# Fitting a minibinder to RcdA

How can a small protein cover a surface that is part oily and part charged? That is the problem at this site on RcdA, an HTH-type transcriptional regulator from Capillimicrobium parvum. Nonpolar side chains on its helices lie among acids and arginines, next to a loop, and burying a charge without a partner is costly.

Target sequence: MEQTAGPRRRRYDPARRERIAAAAIRVIARDGIDGLTHRAVAKEADVPLGSTSYHFGDMDELLRSAVELAEALNRDVLTEILERLEPERDLAAAMAGLVEELTVRQREQLMLDYELFLAARRRPNLREAARRWVDDGRALVRRFTADDITADTVSQVFEGLLVHAVVLGEPLEAARVEPLFRRALAG

Starting binder, 87 residues: MSKEEKIENFEYILKMLIKMYKKTKDKENRKFLEETIKELAKNIKKFKKGKISAKEIAQDLAFDFMELKERGVKINIRAFYKILNIL

Predicted starting complex, target first:
């Protein structure tokens, strides 16, 4: 890899701006939005401090880029759920699997989401992003349920499980939570 | 990140590249994706044998994802995020 002798033709860090945005997500997930500084992000991304200022002129630009990345990550999650659901239409299994995925393998994304939700109380632009994300998830659940109340019940069980996992630092296994979704769907 | 977690991430990225390939109609972009898929599959095997590092694979993938993005191919953002976190 470092084998190239043509320094200007191959860059060792071809996605530095994107790495810095991803590092901002990790900082927010760990320390909250108030911990988001150029210095913290530079340390997290293992880049020079000047590099973060070069790619993101101010903290609002960095936060906006992190929020956009978070929204894109959440849209891809919804796409994967739809692809699993289309052949079998088993919402309980899909929702339980998503809980396990988020609490076990995607904890940083989950922490990021809740840090943004908590901050939305004082930041109108975060509130709009949070609203869109919630609406997209509810629309997905509604497609696979008989009525609005059942859809809301499933969504509330899902959100409640994630809140507890976040607060208590406890991963949740699909087999343990699937019965809750089965109960919610039965009505 | 453990070796097993890195393997899981690379296998996820491979799966997403295959999905991107299936959704891509442009002949040249499909050929680029096909080559990326073949190289990643080969590198996962090398990684399991200790013959290539995770950072080397992630760097190649980052080049490829940036090129796909530049070509207007809709990239899978979860896969890209996993690449960025390995770098």
């Amino acid at each position: 890899m470092e084998q190239t002798a043509g320094p200007r033709r191959r860059r060792y860090d071809p996605a530095r701006r994107e790495r810095i945005a991803a590092a901002a997500i990790r900082v927010i997930a760990r320390d909250g939005i108030d911990g988001l500084t150029h210095r913290a992000v530079a340390k997290e991304a293992d880049v020079p401090l000047g590099s973060t200022s070069y790619h993101f002129g101010d903290m609002d630009e960095l936060l906006r880029s992190a929020v956009e990345l978070a929204e894109a990550l959440n849209r891809d999650v919804l796409t994967e759920i739809l692809e699993r659901l289309e052949p079998e239409r088993d919402l309980a299994a899909a929702m339980a699997g998503l809980v396990e995925e988020l609490t076990v393998r995607q904890r940083e994304q989950l922490m990021l989401d809740y840090e943004l939700f908590l901050a939305a109380r004082r930041r109108p632009n975060l509130r709009e992003a949070a609203r869109r994300w919630v609406d997209d998830g509810r629309a997905l659940v509604r497609r696979f349920t008989a009525d609005d109340i059942t859809a809301d019940t499933v969504s509330q069980v899902f959100e409640g499980l994630l809140v507890h996992a976040v607060v208590l630092g406890e991963p949740l296994e699909a087999a343990r939570v699937e019965p809750l979704f089965r109960r919610a769907l039965a009505g | 990140m453990s070796k097993e977690e890195k393997i899981e991430n690379f296998e996820y990225i491979l799966k997403m590249l295959i999905k991107m390939y299936k959704k891509t109609k442009d002949k040249e972009n499909r050929k680029f994706l096909e080559e990326t898929i073949k190289e990643l599959a080969k590198n996962i095997k090398k990684f399991k044998k200790g013959k290539i590092s995770a950072k080397e694979i992630a760097q190649d993938l980052a080049f490829d994802f940036m090129e796909l993005k530049e070509r207007g191919v809709k990239i899978n953002i979860r896969a890209f995020y996993k690449i960025l976190n390995i770098l």

Every structure and binding outcome here is computed, not measured. Each variant is built on and compared with the working design, the best so far, and its changes are dropped unless they are said to carry forward.

## E8K/L84A

What does E8K/L84A do to the predicted interaction with the target?

Result: It loosens greatly, and the binder cannot be placed reliably. Binder L84, in helix 4, rests against target E18, R19 and A22, while E8, in helix 1, only grazes target R105. Alanine probably leaves a gap, though the charge reversal may also contribute.

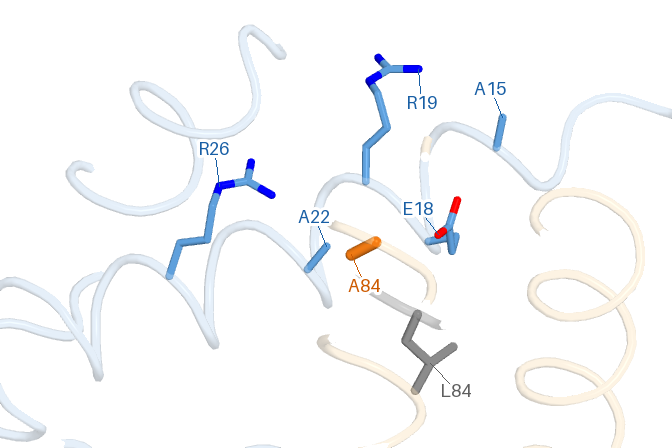
L84A near target E18, R19 and A22, with the old side chain gray, the new one orange and target residues blue. Here and below, any dashes link polar atoms that lie close in one sampled model; the text follows the consensus of the predictions, so the two can differ.

## F80P

What happens to predicted affinity when F80P is introduced?

Result: It falls steeply, leaving no dependable pose. Binder F80 lies against target E18. Proline removes the aromatic ring and a backbone hydrogen-bond donor, so it probably both loses that contact and distorts helix 4.

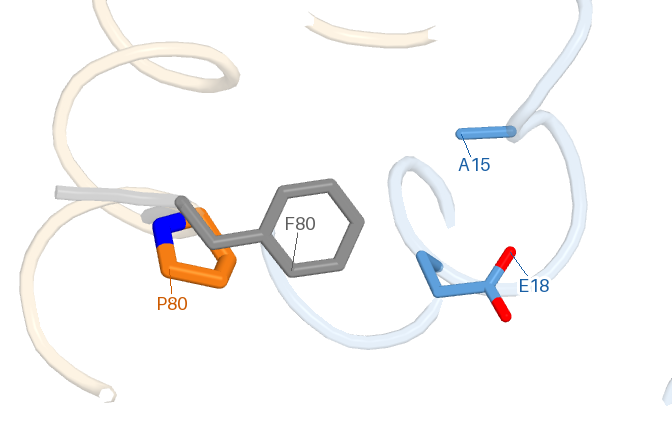
F80P, overlaid on the earlier pose, near target A15 and E18.

## M66K/Y81H

Is M66K/Y81H predicted to retain, exceed or fall short of the working design's binding?

Result: It falls far short, and its placement is uncertain. Binder M66, in helix 3, meets target A15 and E18, while Y81, in helix 4, covers target A22, I25, L69 and L73. Both replacements are more polar, and either could spoil nonpolar packing.

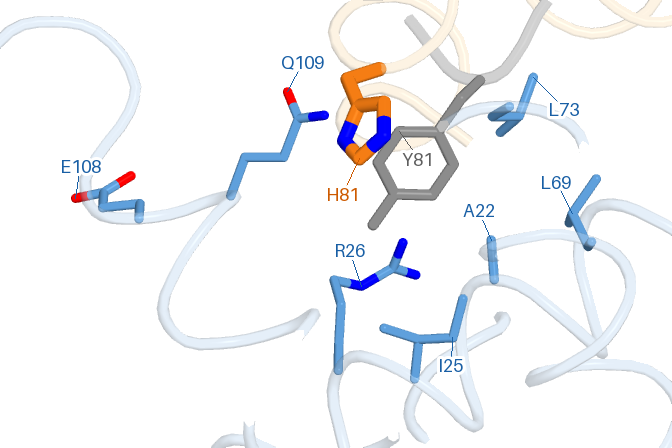
Y81H near target A22, I25, L69 and L73.

## E56V/Q59L/N76V

Briefly: E56V/Q59L/N76V and predicted binding?

Result: Badly impaired, with no trustworthy pose. In binder helix 3, E56 has no steady partner and Q59 hydrogen-bonds to the backbone of target Y12. Binder N76, in a loop, brushes target D76. Leucine cannot make the glutamine's bond, but the three changes cannot be judged separately.

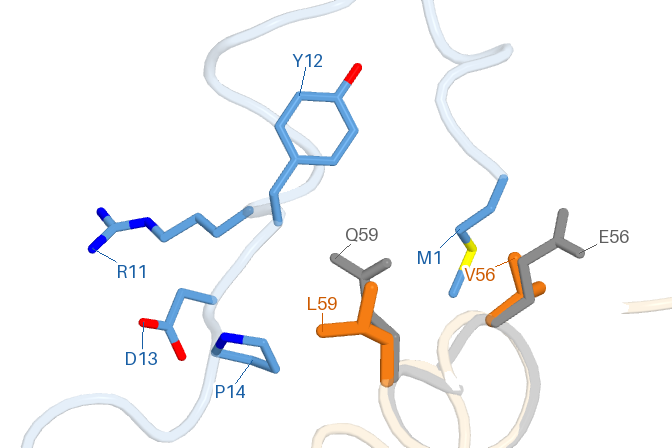
Q59L and E56V, overlaid on the earlier pose, near target R11, Y12 and P14.

## L84M/N85V

What does L84M/N85V do to the modelled interaction?

Result: It loosens, and the pose becomes uncertain. Methionine is more flexible than binder L84 and may fit target E18, R19 and A22 less snugly. Valine cannot replace the hydrogen bond from binder N85 to target R26. Either could be responsible.

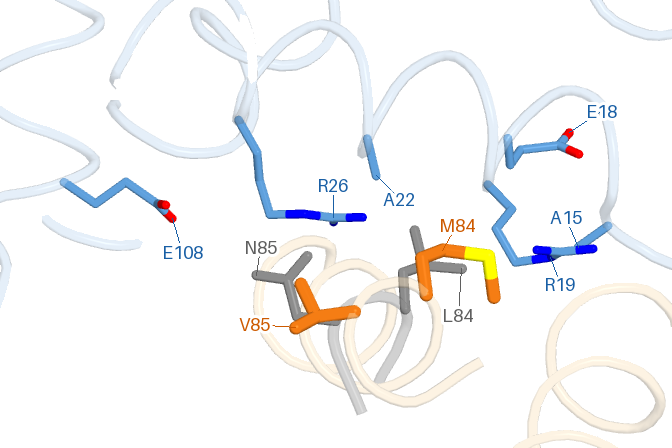
L84M and N85V near target E18, R19, A22 and R26.

## Y12D/R78I

What happens to predicted affinity with Y12D/R78I?

Result: It rises, and both changes carry forward. Binder Y12, in helix 1, touches and hydrogen-bonds to target E80, whereas aspartate has no steady contact. In helix 4, R78I gives up salt bridges to target E80 and E101 and a backbone hydrogen bond to D76. Isoleucine still lies against target L73, D76 and V77 and adds packing with E80, while binder Y81 loses target L69. A compact nonpolar side chain may suit this patch, though neither change is tested alone.

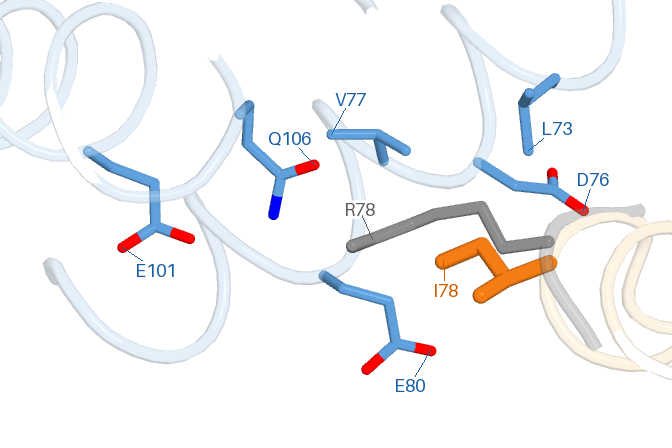
R78I near target L73, D76, V77 and E80.

## L87W

Is L87W predicted to retain, exceed or fall short of the working design's binding?

Result: It falls far short, without a reliable placement. Binder L87, the final residue, leans on target R19. The larger tryptophan may be hard to accommodate in this particular design, but the contacts do not establish why.

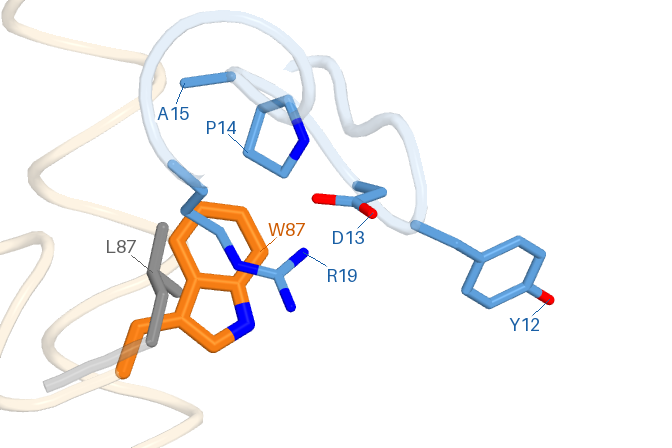
L87W, overlaid on the earlier pose, near target D13 and R19.

## I78M/Y81F

Briefly: I78M/Y81F and predicted binding?

Result: Severely impaired, and the pose is in doubt. Binder I78 meets target L73, D76, V77 and E80, and Y81 meets target A22, I25 and L73. Both replacements are nonpolar, so oiliness alone seems insufficient. The branched shape, the hydroxyl or both may matter.

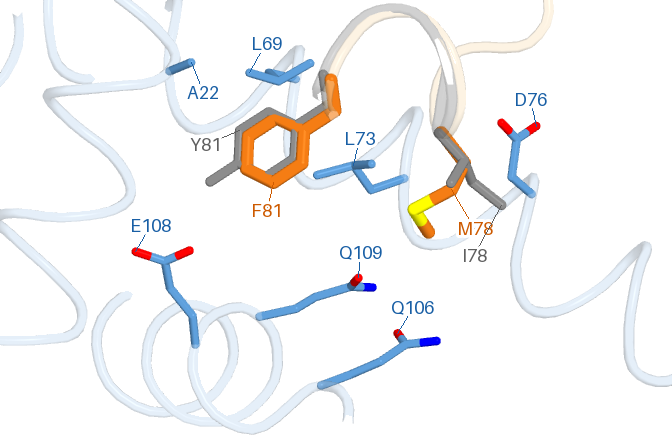
Y81F and I78M near target A22, L69, L73 and D76.

## M66Q

What does M66Q do to the predicted interaction?

Result: It loosens greatly. Binder M66 sits against target A15 and E18, which glutamine only skims. Binder D60 also loses a salt bridge to target R10, and I78 loses target L73. The two side chains are similar in length, suggesting that methionine's nonpolar character matters.

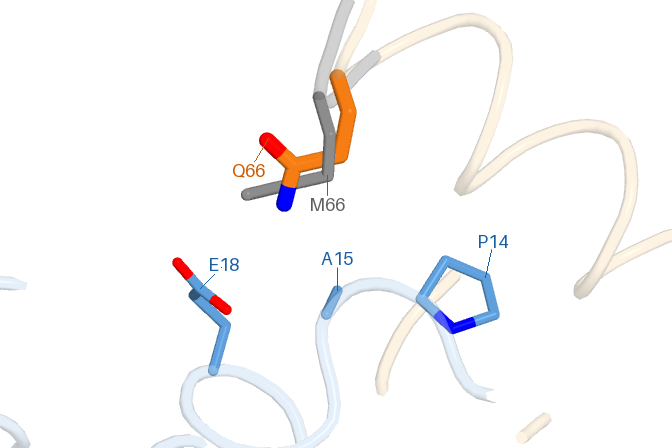
M66Q near target P14, A15 and E18.

## K23R/M66Y/L84D

What happens to predicted affinity with K23R/M66Y/L84D?

Result: It drops sharply, and no credible pose emerges. Binder K23, in helix 1, just reaches target E83, and arginine keeps its charge. Likelier causes are a bulky tyrosine against target A15 and E18, or an aspartate replacing binder L84 beside the like-charged target E18.

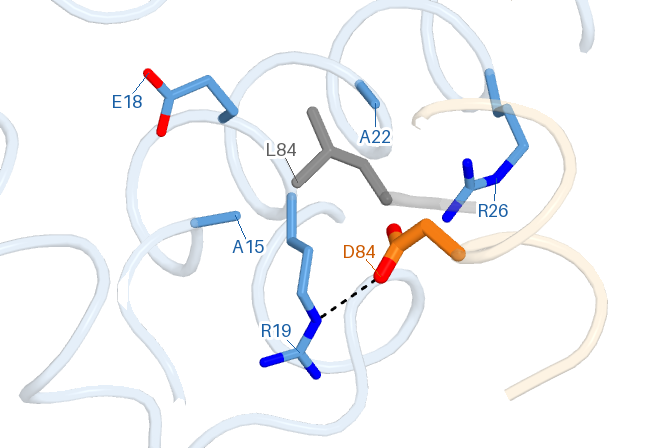
L84D near target E18, R19 and A22.

## D60E

Is D60E predicted to retain, exceed or fall short of the working design's binding?

Result: It falls short. Binder D60, in helix 3, forms a salt bridge with target R10, but glutamate finds no lasting partner. Binder Q59 also loses its bond to the target Y12 backbone. The charge is unchanged, so the extra length probably misplaces it.

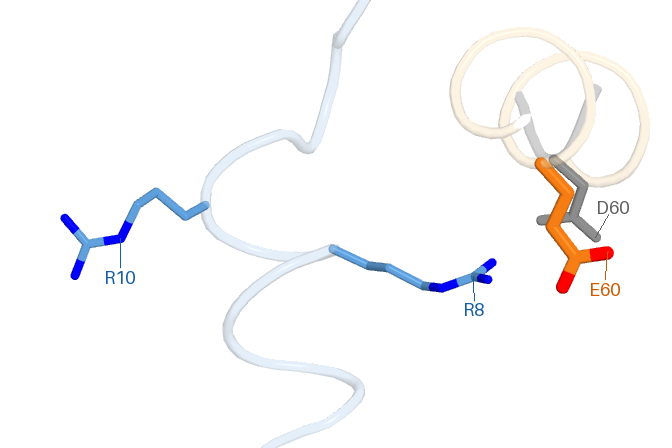
D60E near target R8 and R10.

## D64Q/I75H/L84H

Briefly: D64Q/I75H/L84H and predicted binding?

Result: Strongly impaired, with placement unresolved. Binder D64, in helix 3, has no steady contact, and I75, in a loop, grazes target D76. A polar ring replacing binder L84 against target E18, R19 and A22 is the natural suspect, although the other changes could disturb the binder's fold.

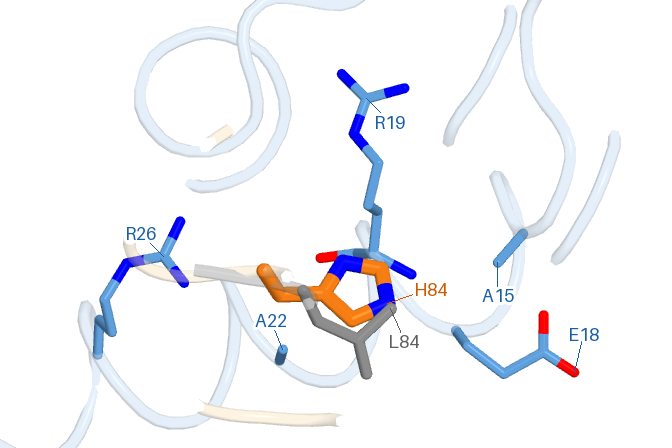
L84H, overlaid on the earlier pose, near target E18, R19 and A22.

## Y81F

What does Y81F alone do to the modelled interaction?

Result: It loosens. Like the binder's tyrosine, phenylalanine covers target A22, I25 and L73, and it also reaches L69, so the contacts do not explain the decline. Only a hydroxyl is removed, which suggests that group is useful. The loss is smaller than with I78M/Y81F, implying that I78M adds a cost there.

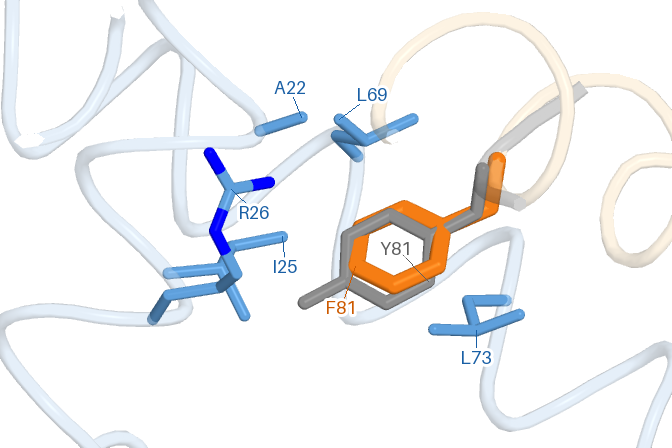
Y81F near target A22, I25, L69 and L73.

## M66S

What happens to predicted affinity when M66S is introduced?

Result: It falls. Serine gives up binder M66's packing with target A15 and E18 and merely brushes P14. Binder Q59 and D60 lose their links to target Y12 and R10. As with glutamine, a polar side chain seems a poor substitute for methionine's nonpolar surface.

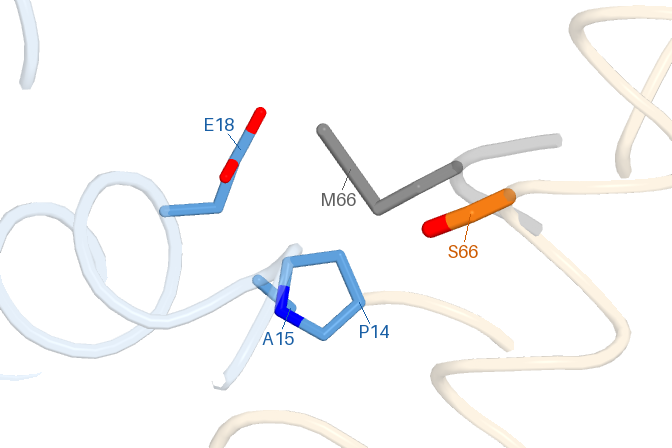
M66S near target P14, A15 and E18.

## F63K/D64P/M66K

Is F63K/D64P/M66K predicted to retain, exceed or fall short of the working design's binding?

Result: It falls far short, with no convincing pose. Binder F63 lies against target R9, R10 and P14, and M66 against target A15 and E18. Both become charged, while proline replaces D64, which has no steady contact, and may kink helix 3. Any of these could account for the loss.

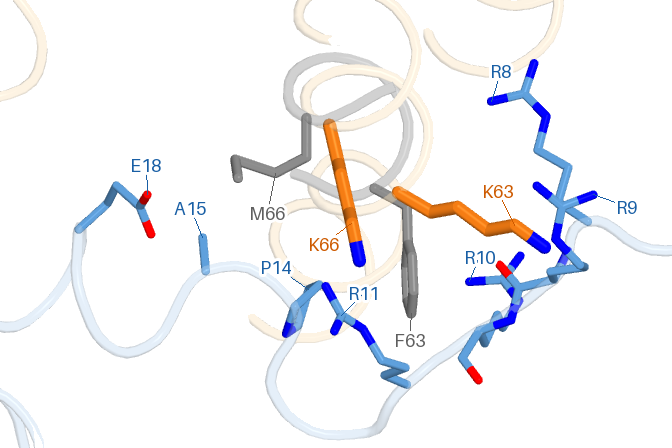
M66K and F63K, overlaid on the earlier pose, near target R10, P14, A15 and E18.

## I77Y

Briefly: I77Y and predicted binding?

Result: Improved, and the change carries forward. Binder I77, in helix 4, touches target A72, L73 and D76. Tyrosine lies against L69 and A72 instead and keeps the backbone hydrogen bond to D76. Its longer reach over nonpolar surface probably helps. The gain comes even though binder Q59 and D60 lose their links to target Y12 and R10, so those appear dispensable.

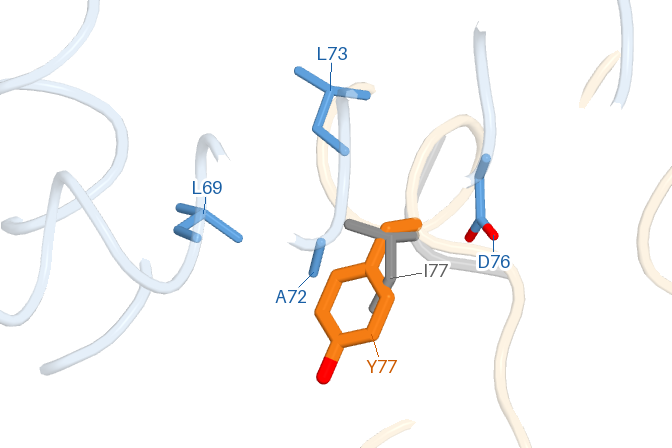
I77Y near target L69, A72, L73 and D76.

## L40N/F63R/L87W

What does L40N/F63R/L87W do to the predicted interaction?

Result: It tightens, and all three changes carry forward. Binder position 40, in helix 2, has no steady contact before or after. F63R gives up packing with target R9, keeps P14 and adds a hydrogen bond to the R11 backbone. L87W keeps target R19 and adds D13. These new contacts may help, but no single change can be credited. L87W alone fares far worse in the earlier design, so its effect may depend on I77Y or its companions here.

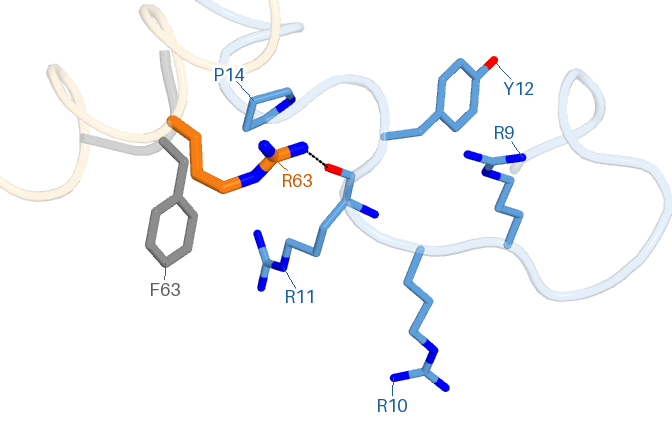
F63R near target R9, R11 and P14.

## Q59N/A62G/Y81E

What happens to predicted affinity with Q59N/A62G/Y81E?

Result: It falls steeply, and the pose is unreliable. Binder Q59 lightly touches target Y12 and P14, and A62 grazes target P14 and A15. Binder Y81 covers target A22, I25 and L73 and by now hydrogen-bonds to E108. Glutamate would put a charge on that nonpolar patch, near another acid, and glycine may also weaken helix 3.

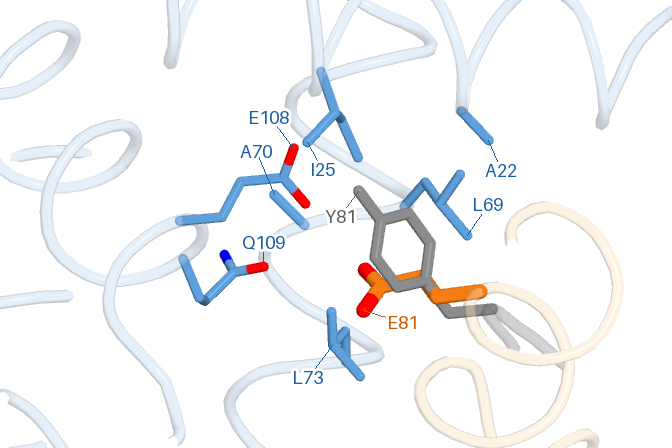
Y81E, overlaid on the earlier pose, near target A22, I25, L73 and E108.

## What this target wants from a binder

The best design carries Y12D/L40N/F63R/I77Y/R78I/L87W. It is predicted to bind far better than the start, with a confidently modelled interface.

Final sequence: MSKEEKIENFEDILKMLIKMYKKTKDKENRKFLEETIKENAKNIKKFKKGKISAKEIAQDLARDFMELKERGVKINYIAFYKILNIW

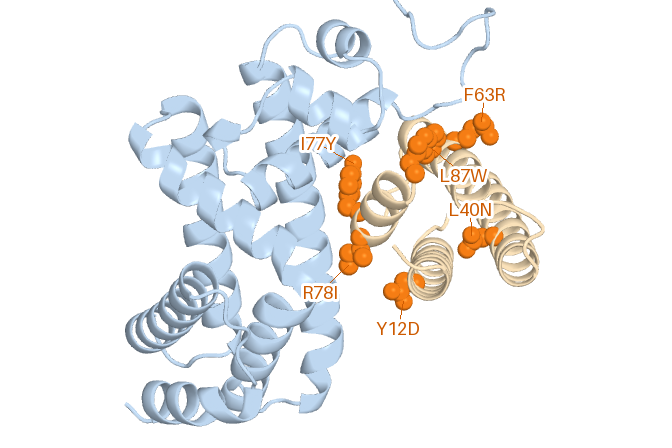
The final complex, with the target pale blue, the binder pale orange and side chains that differ from the start as orange spheres.

The predictions favor a largely nonpolar face on binder helix 4. Tyrosine at 77 covers target L69 and A72, and tyrosine at 81 covers target A22, I25 and L73 while bonding to E108. Binder I78 meets target D76, V77 and E80, and binder F80 meets target E18. Leucine seems to suit position 84, against target E18, R19 and A22, though it is never changed alone. In helix 3, position 66 favors methionine against target A15 and E18.

Around this core, the favored design pairs binder K19 and K23 with target E83, K19 also with E80, and binder N85 with target R26. Binder R63 bonds to the target R11 backbone and W87 rests on target D13 and R19, though these two are supported only as part of a combination.

The predictions argue against polar side chains at binder position 66, removing the hydroxyl at 81 and placing proline in the contacting helices. Less directly, they discourage small or polar replacements at 84 and charge at 81.